The target was dephospho-CoA kinase from Candidatus Erwinia haradaeae.

Target sequence: MSYTVALTGGIGSGKSTVAHIFSNLGINVIDSDIIARQVLTPGQPDLLALHAYFGNDILMKNGFLNRIFLRDKICNSSNDREWINNLLHPTIRRIAYQQLLHSRSMWSLWVVPLLVENSLQNYVDRVLLVDVDPIIQLDRTMMRGNIQPEHIEKIMSIQADRFARISVADDIIDNSGSLDTLKTKVLALHKYYLSLAESRNKYLL

Starting minibinder sequence: RPRGLEEGTPAWRAARRRYLRPKLDAFQENAAEIGLFFAALSGDDDDIALIYFLDLQMYFADVAEELAQ

Modelled complex:
Amino acid sequence: MSYTVALTGGIGSGKSTVAHIFSNLGINVIDSDIIARQVLTPGQPDLLALHAYFGNDILMKNGFLNRIFLRDKICNSSNDREWINNLLHPTIRRIAYQQLLHSRSMWSLWVVPLLVENSLQNYVDRVLLVDVDPIIQLDRTMMRGNIQPEHIEKIMSIQADRFARISVADDIIDNSGSLDTLKTKVLALHKYYLSLAESRNKYLL
Amino acid sequence: RPRGLEEGTPAWRAARRRYLRPKLDAFQENAAEIGLFFAALSGDDDDIALIYFLDLQMYFADVAEELAQ
């Protein structure tokens, strides 16, 4: 298994932008959202299970997942949401670990938005936090979807607070500035993580 | 995680309950609204925000089980 850095941060912090920059530097990025799309294609076991559970309405005429139907069940039925989650979560987690195990890059990035909430910091070699001032976090999230501040603050109150995230982080990127400033910070961390990965590999020979 | 407390002790469990109970209650009371917010952030071919919401559901199911013991 390559040296593994977990990437975490709150809603609106810019985790995806940081992950994209690392990916362009040649690092394997393991991301549950990409995995979820892959495991629900035609012929996959979890799509067959969804079809058996919900019937034909979960499928488009061409056999692909009816995403509108799935989103309705996730949002509007707590029982169906729980069933879907119990199906998908083990599959997504297993595939994420397999991708980490077989990663051939010098180090790997595992995108873990709920790292602190799920106490996952002990399963990785290092934790990178993408951090922003809460006012910036709120403003960026509001811009994405014409949403009242009260709703976003409610979501932020449910997540691990900023202090809890800082307390588990080995490294912190402040994403309050420009994209060019962010790219410079990410490149510096990439070089540092290459050196940490090399040092670990020499020790484990 | 409560700072300065030994994990598993009565004091640690009390501090953890005080931290988690309001978050669990807020999630349970607002789950449909939160789900609709994340659905609105998702594109037609993109479930990224909904996968995050499903992770929150799993987390709070675990919290509910923990706080019920």
């Amino acid at each position: 298994m390559s040296y593994t850095v977990a990437l975490t941060g709150g809603i609106g912090s810019g985790k995806s932008t940081v992950a994209h920059i690392f990916s362009n530097l040649g690092i394997n990025v393991i991301d549950s959202d990409i995995i979820a799309r892959q495991v629900l294609t035609p012929g996959q076991p979890d799509l067959l299970a969804l079809h058996a559970y919900f019937g034909n309405d979960i499928l488009m005429k061409n056999g692909f997942l009816n995403r509108i139907f799935l989103r309705d069940k996730i949002c509007n039925s707590s029982n169906d949401r729980e069933w879907i989650n119990n199906l998908l979560h083990p599959t997504i987690r297993r595939i994420a670990y397999q991708q980490l195990l077989h990663s051939r890059s010098m180090w790997s990035l595992w995108v873990v938005p709920l790292l602190v909430e799920n106490s996952l910091q002990n399963y990785v070699d290092r934790v990178l936090l993408v951090d922003v001032d809460p006012i910036i976090q709120l403003d960026r999230t509001m811009m994405r979807g014409n949403i009242q501040p009260e709703h976003i603050e409610k979501i932020m109150s449910i997540q691990a607070d900023r202090f809890a995230r800082i307390s588990v982080a080995d490294d912190i990127i402040d994403n309050s500035g420009s994209l060019d400033t962010l790219k410079t910070k990410v490149l510096a961390l990439h070089k540092y993580y290459l050196s940490l990965a090399e040092s670990r590999n020499k020790y484990l020979l | 995680r409560p700072r300065g407390l030994e994990e598993g002790t009565p004091a640690w469990r009390a501090a953890r309950r005080r931290y988690l109970r309001p978050k669990l209650d807020a999630f349970q009371e607002n789950a449909a609204e939160i789900g609709l917010f994340f659905a609105a952030l998702s594109g037609d071919d993109d479930d990224i925000a909904l996968i995050y919401f499903l992770d929150l559901q799993m987390y709070f199911a675990d919290v509910a089980e923990e706080l019920a013991q």

All structures and changes in binding described here were predicted by computation, and none was measured.

The binder substitution F37T gave a much higher predicted affinity, and this variant became the parent sequence. In helix 1, F37 had rested against target I11, I147 and I155; threonine exchanged I11 for H151. Binder A40 also reached target I147, and the backbone of binder L41 hydrogen-bonded to target R144. The smaller side chain probably let the helix settle closer.

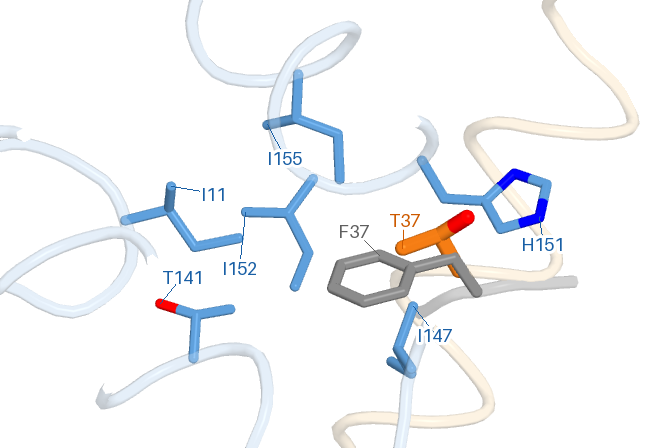
F37T among target I11, I147, H151 and I155, with the old side chain gray, the new one orange and target residues blue. Dashes in these pictures mark polar contacts in a single prediction; the text counts only contacts that most of the models share.

With A31G, also in helix 1, predicted affinity fell. Alanine had only grazed target R81, and glycine made no lasting contact. Glycine's poor helix propensity may have mattered more than that small loss.

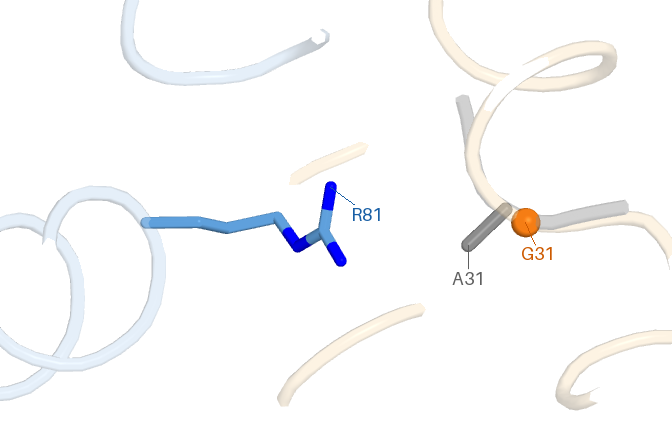
A31G beside target R81.

Pairing T37S with L41V lowered predicted affinity sharply. Serine hydrogen-bonded to target H151 but left I147, while valine lost leucine's packing and backbone hydrogen bond with target R144. Binder G43 and D47 also lost polar links to target R71. Shorter side chains may have supported this end of helix 1 less well, though neither substitution was tested alone.

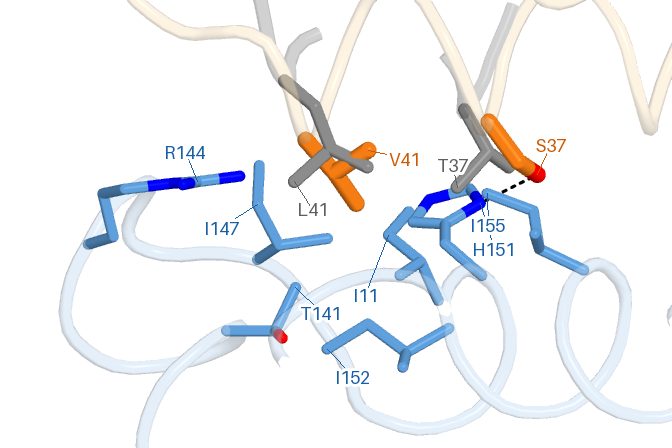
T37S and L41V with target I11, T141, R144, I147, H151 and I155.

Predicted affinity was lower for F60H, in helix 2. Both rings lay against target I158, so the contacts offered no clear explanation; the more polar histidine may simply be a poorer partner for isoleucine.

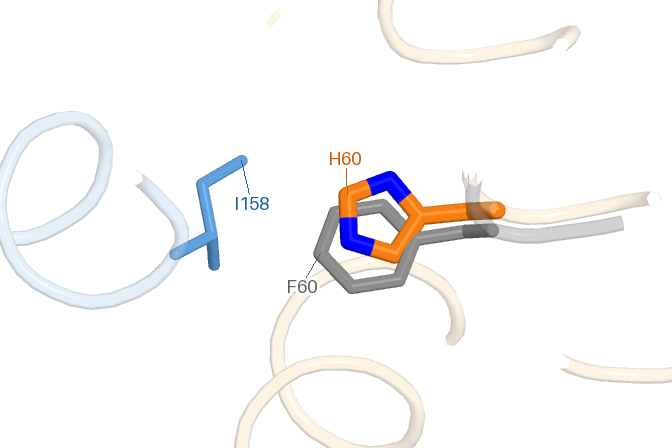
F60H beside target I158.

R1M and T37Q together reduced predicted affinity. The binder's N-terminal residue lost its salt bridge to target D161, and glutamine kept target I147 and H151 but not I155. Either loss could have contributed.

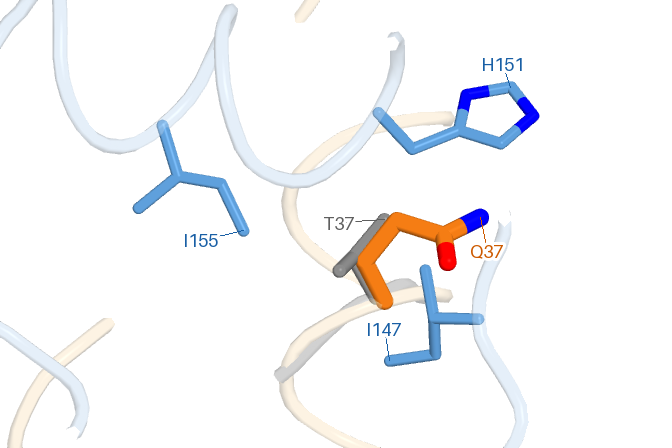
T37Q with target I147, H151 and I155.

K23R, in helix 1, left predicted affinity about the same, and the parent sequence was kept. Lysine had hydrogen-bonded to the target backbone at S157 and Q159 while lying along I158. Arginine preserved the Q159 bond and the I158 contact, which apparently sufficed.

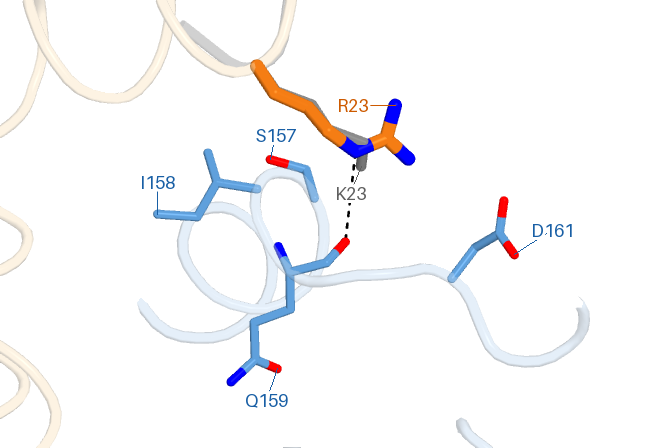
K23R near target S157, I158, Q159 and D161.

Predicted affinity fell with F38S. The helix 1 phenylalanine had covered target I11 and I155, whereas serine scarcely reached I155. Polar links from binder L41 to target R144, and from binder G43 and D47 to target R71, also disappeared, suggesting that the ring helped position the neighboring segment.

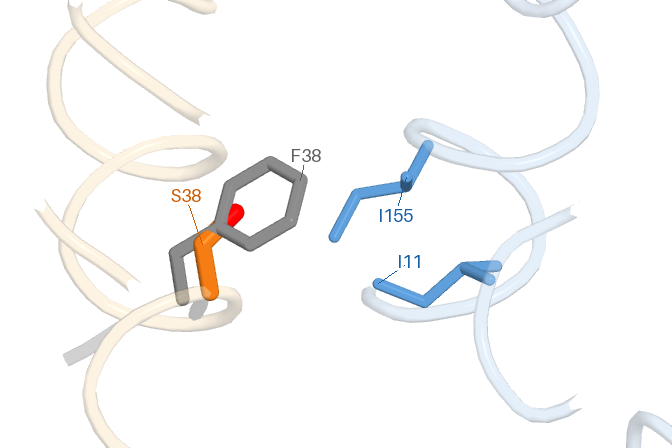
F38S with target I11 and I155.

The K23W variant had a far lower predicted affinity. It could not be placed reliably on the target, so its contacts remained unknown. A rigid indole plausibly could not reach the target backbone as the flexible, charged lysine and arginine had.

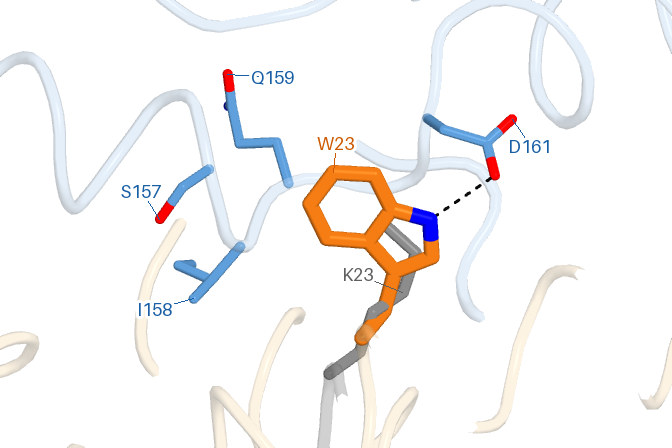
K23W with target S157, I158, Q159 and D161.

With Y52E, in helix 2, predicted affinity rose, and the substitution joined F37T in the parent sequence. Glutamate gave up tyrosine's contact with target L114 but kept P113 and the hydrogen bond to Q159. Binder I48 gained contacts with target A36 and R37, as did binder R3 with target F163. The positive charge of nearby target K15 may have favored a carboxylate here.

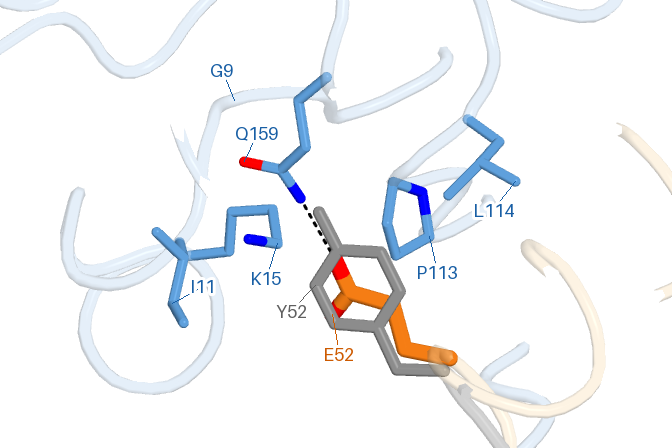
Y52E among target K15, P113, L114 and Q159.

Combining A39E in helix 1 with D55S in helix 2 caused a large fall in predicted affinity. Glutamate added a salt bridge to target R71, which alanine had already touched, and position 55 stayed marginal to the interface. Binder R3, L36 and I48, however, lost contact with target F163, C75 and A36, respectively. These scattered losses may have outweighed the new ion pair, but did not clearly explain so large a fall.

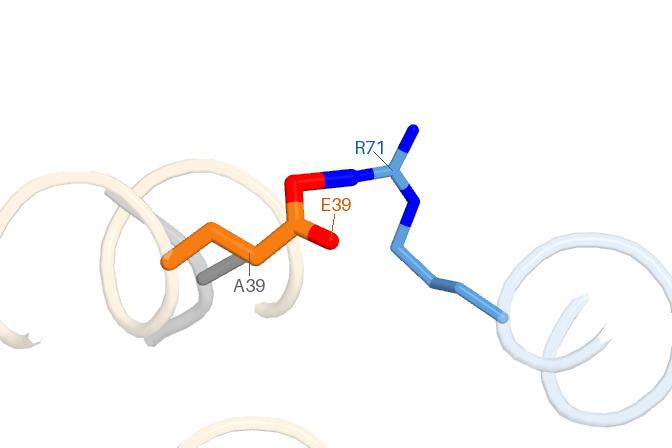
A39E beside target R71.

Predicted affinity was higher for R1M with I48S, and both were carried forward. Methionine lost arginine's hydrogen bond to the backbone of target V116. Early in helix 2, I48 had touched target D33, A36 and R37; serine kept only D33, and both it and binder D47 gained backbone hydrogen bonds with that residue. A closer approach may have offset the repulsion between binder D47 and target D33, and the loss of binder D46's salt bridge to target R37. Neither substitution's share was isolated.

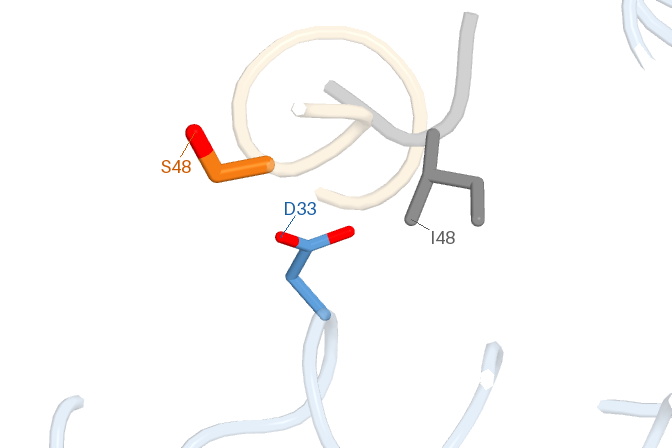
I48S beside target D33, with the old binder laid onto the new pose.

I51F made little difference to predicted affinity and was not retained. Both residues met target D33 and A36 from helix 2, and the ring traded S32 for I92. The site seemed to accept extra bulk without rewarding it.

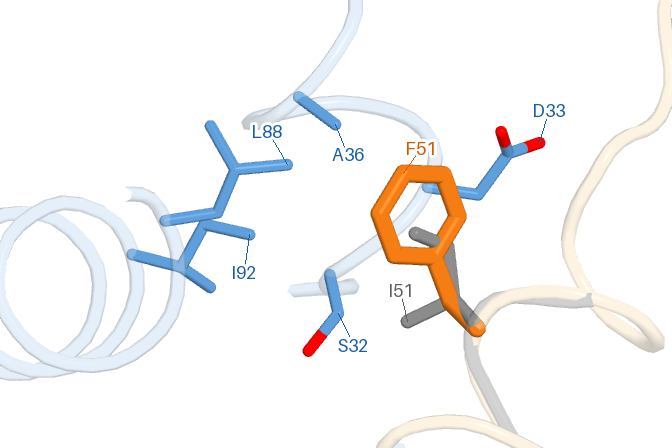
I51F among target S32, D33, A36 and I92.

Predicted affinity fell steeply with L54R. From the middle of helix 2, leucine had nestled against target I74, R81 and N85, its backbone hydrogen-bonded to N85. Arginine still touched N85 and bonded to target H89, but lost the other interactions. Lost nonpolar packing and a positive charge near target R81 were likely costs.

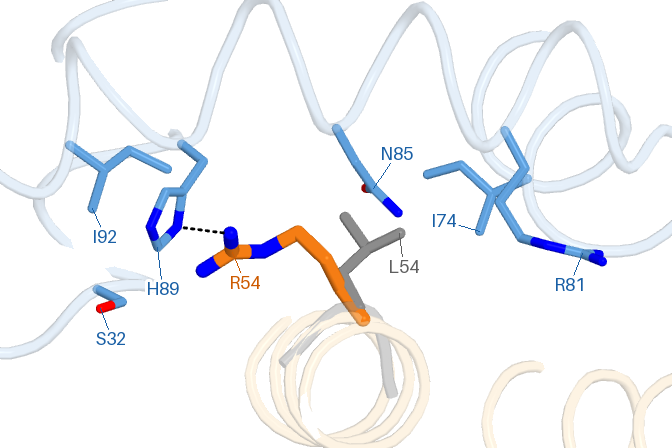
L54R with target I74, R81, N85 and H89.

The helix 1 pair F27L and L41R gave a lower predicted affinity. Leucine at 27 only brushed target I158, on which the ring had rested. Arginine at 41 kept target I11, T141 and I147, but lost the backbone hydrogen bond to R144 and brought a like charge close to it. Thinner packing and repulsion could both have counted.

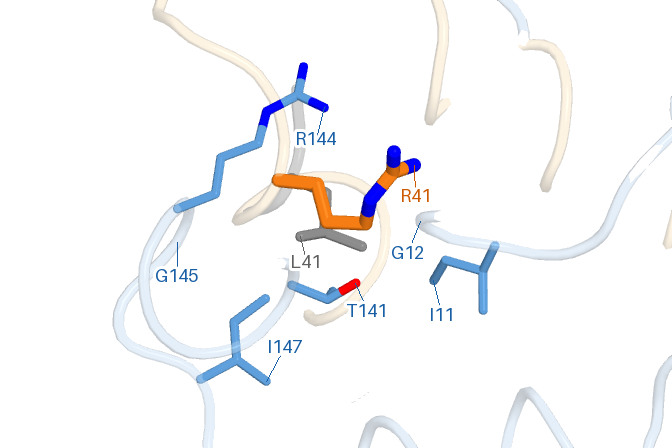
L41R among target I11, T141, R144 and I147.

For A32S with M58F, predicted affinity was essentially unchanged, and the parent sequence stood. In helix 1, serine turned a glancing contact with target C75 into a hydrogen bond to its backbone. In helix 2, phenylalanine kept methionine's contact with target H89 but not N85. The effects may have been small or may have cancelled.

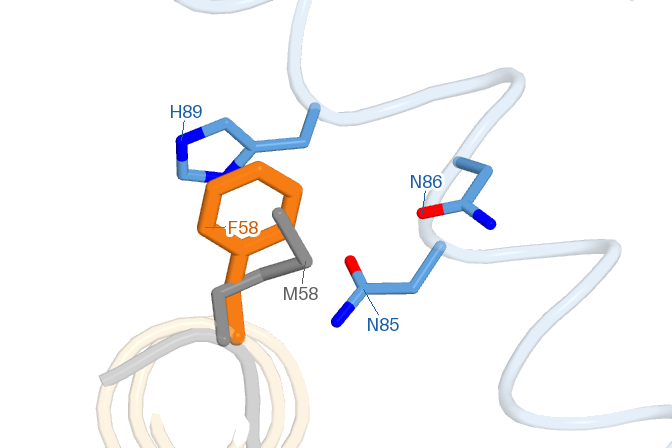
M58F near target N85, N86 and H89.

D55W with M58T also held predicted affinity level, and neither was adopted. Where aspartate had met only target L114, tryptophan also reached S32, H89 and I92, while threonine hydrogen-bonded to target N85 and H89. Binder L54 lost contact with target R81. Why the added contacts brought no net gain was unclear.

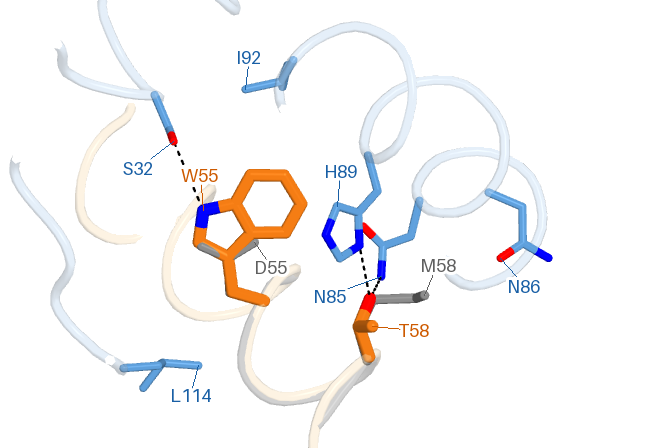
D55W and M58T with target S32, N85, H89, I92 and L114.

N30K, in helix 1, lowered predicted affinity greatly. Asparagine had lain against target K154 and hydrogen-bonded to it. The variant yielded no dependable bound structure, so repulsion between the lysines remained only a plausible explanation.

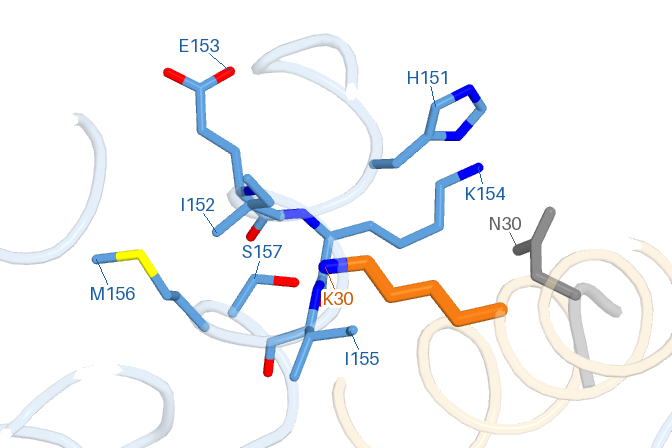
N30K near target H151, K154 and I155, with the variant laid onto the earlier design's pose.

The best design overall carried R1M, F37T, I48S and Y52E. Its predicted affinity was far higher than that of the starting sequence, and its confidently modelled interface included a salt bridge between binder E52 and target K15.

Final sequence: MPRGLEEGTPAWRAARRRYLRPKLDAFQENAAEIGLTFAALSGDDDDSALIEFLDLQMYFADVAEELAQ

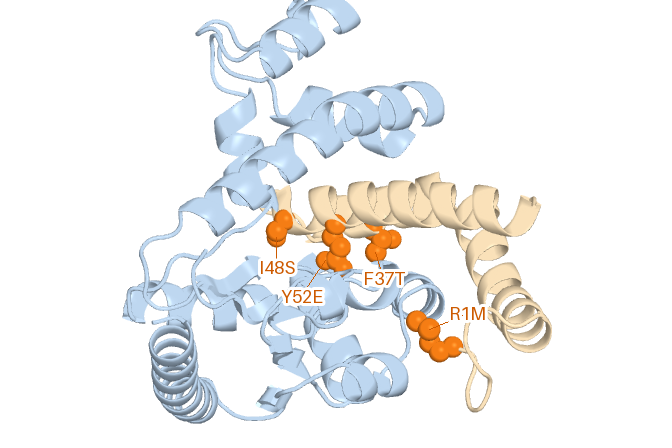
The whole final complex, with the target pale blue, the binder pale orange and side chains that differ from the start as orange spheres.

In binder helix 1, the predictions favored hydrophobic F27, F38 and L41 against the target's isoleucine-rich surface of I11, I147, I155 and I158, with a compact threonine at 37. They also favored lysine or arginine at 23 to reach the target backbone, neutral asparagine at 30 opposite target K154, and alanine over glycine at 31. In helix 2, they favored glutamate at 52 near target K15 and nonpolar L54 and F60, while binder D47 paired with target R67 and R71. A small serine at 48 was favored too, though tested only alongside M1.

Extra bulk at binder positions 51, 55 and 58 brought no predicted benefit in the combinations tried. The predictions argued against aromatic rings at 23 and 37, polar replacements at 38 and 60, and the pairs T37S with L41V and A39E with D55S. They also disfavored new positive charges beside the target's own, at binder positions 30 and 54 and possibly 41.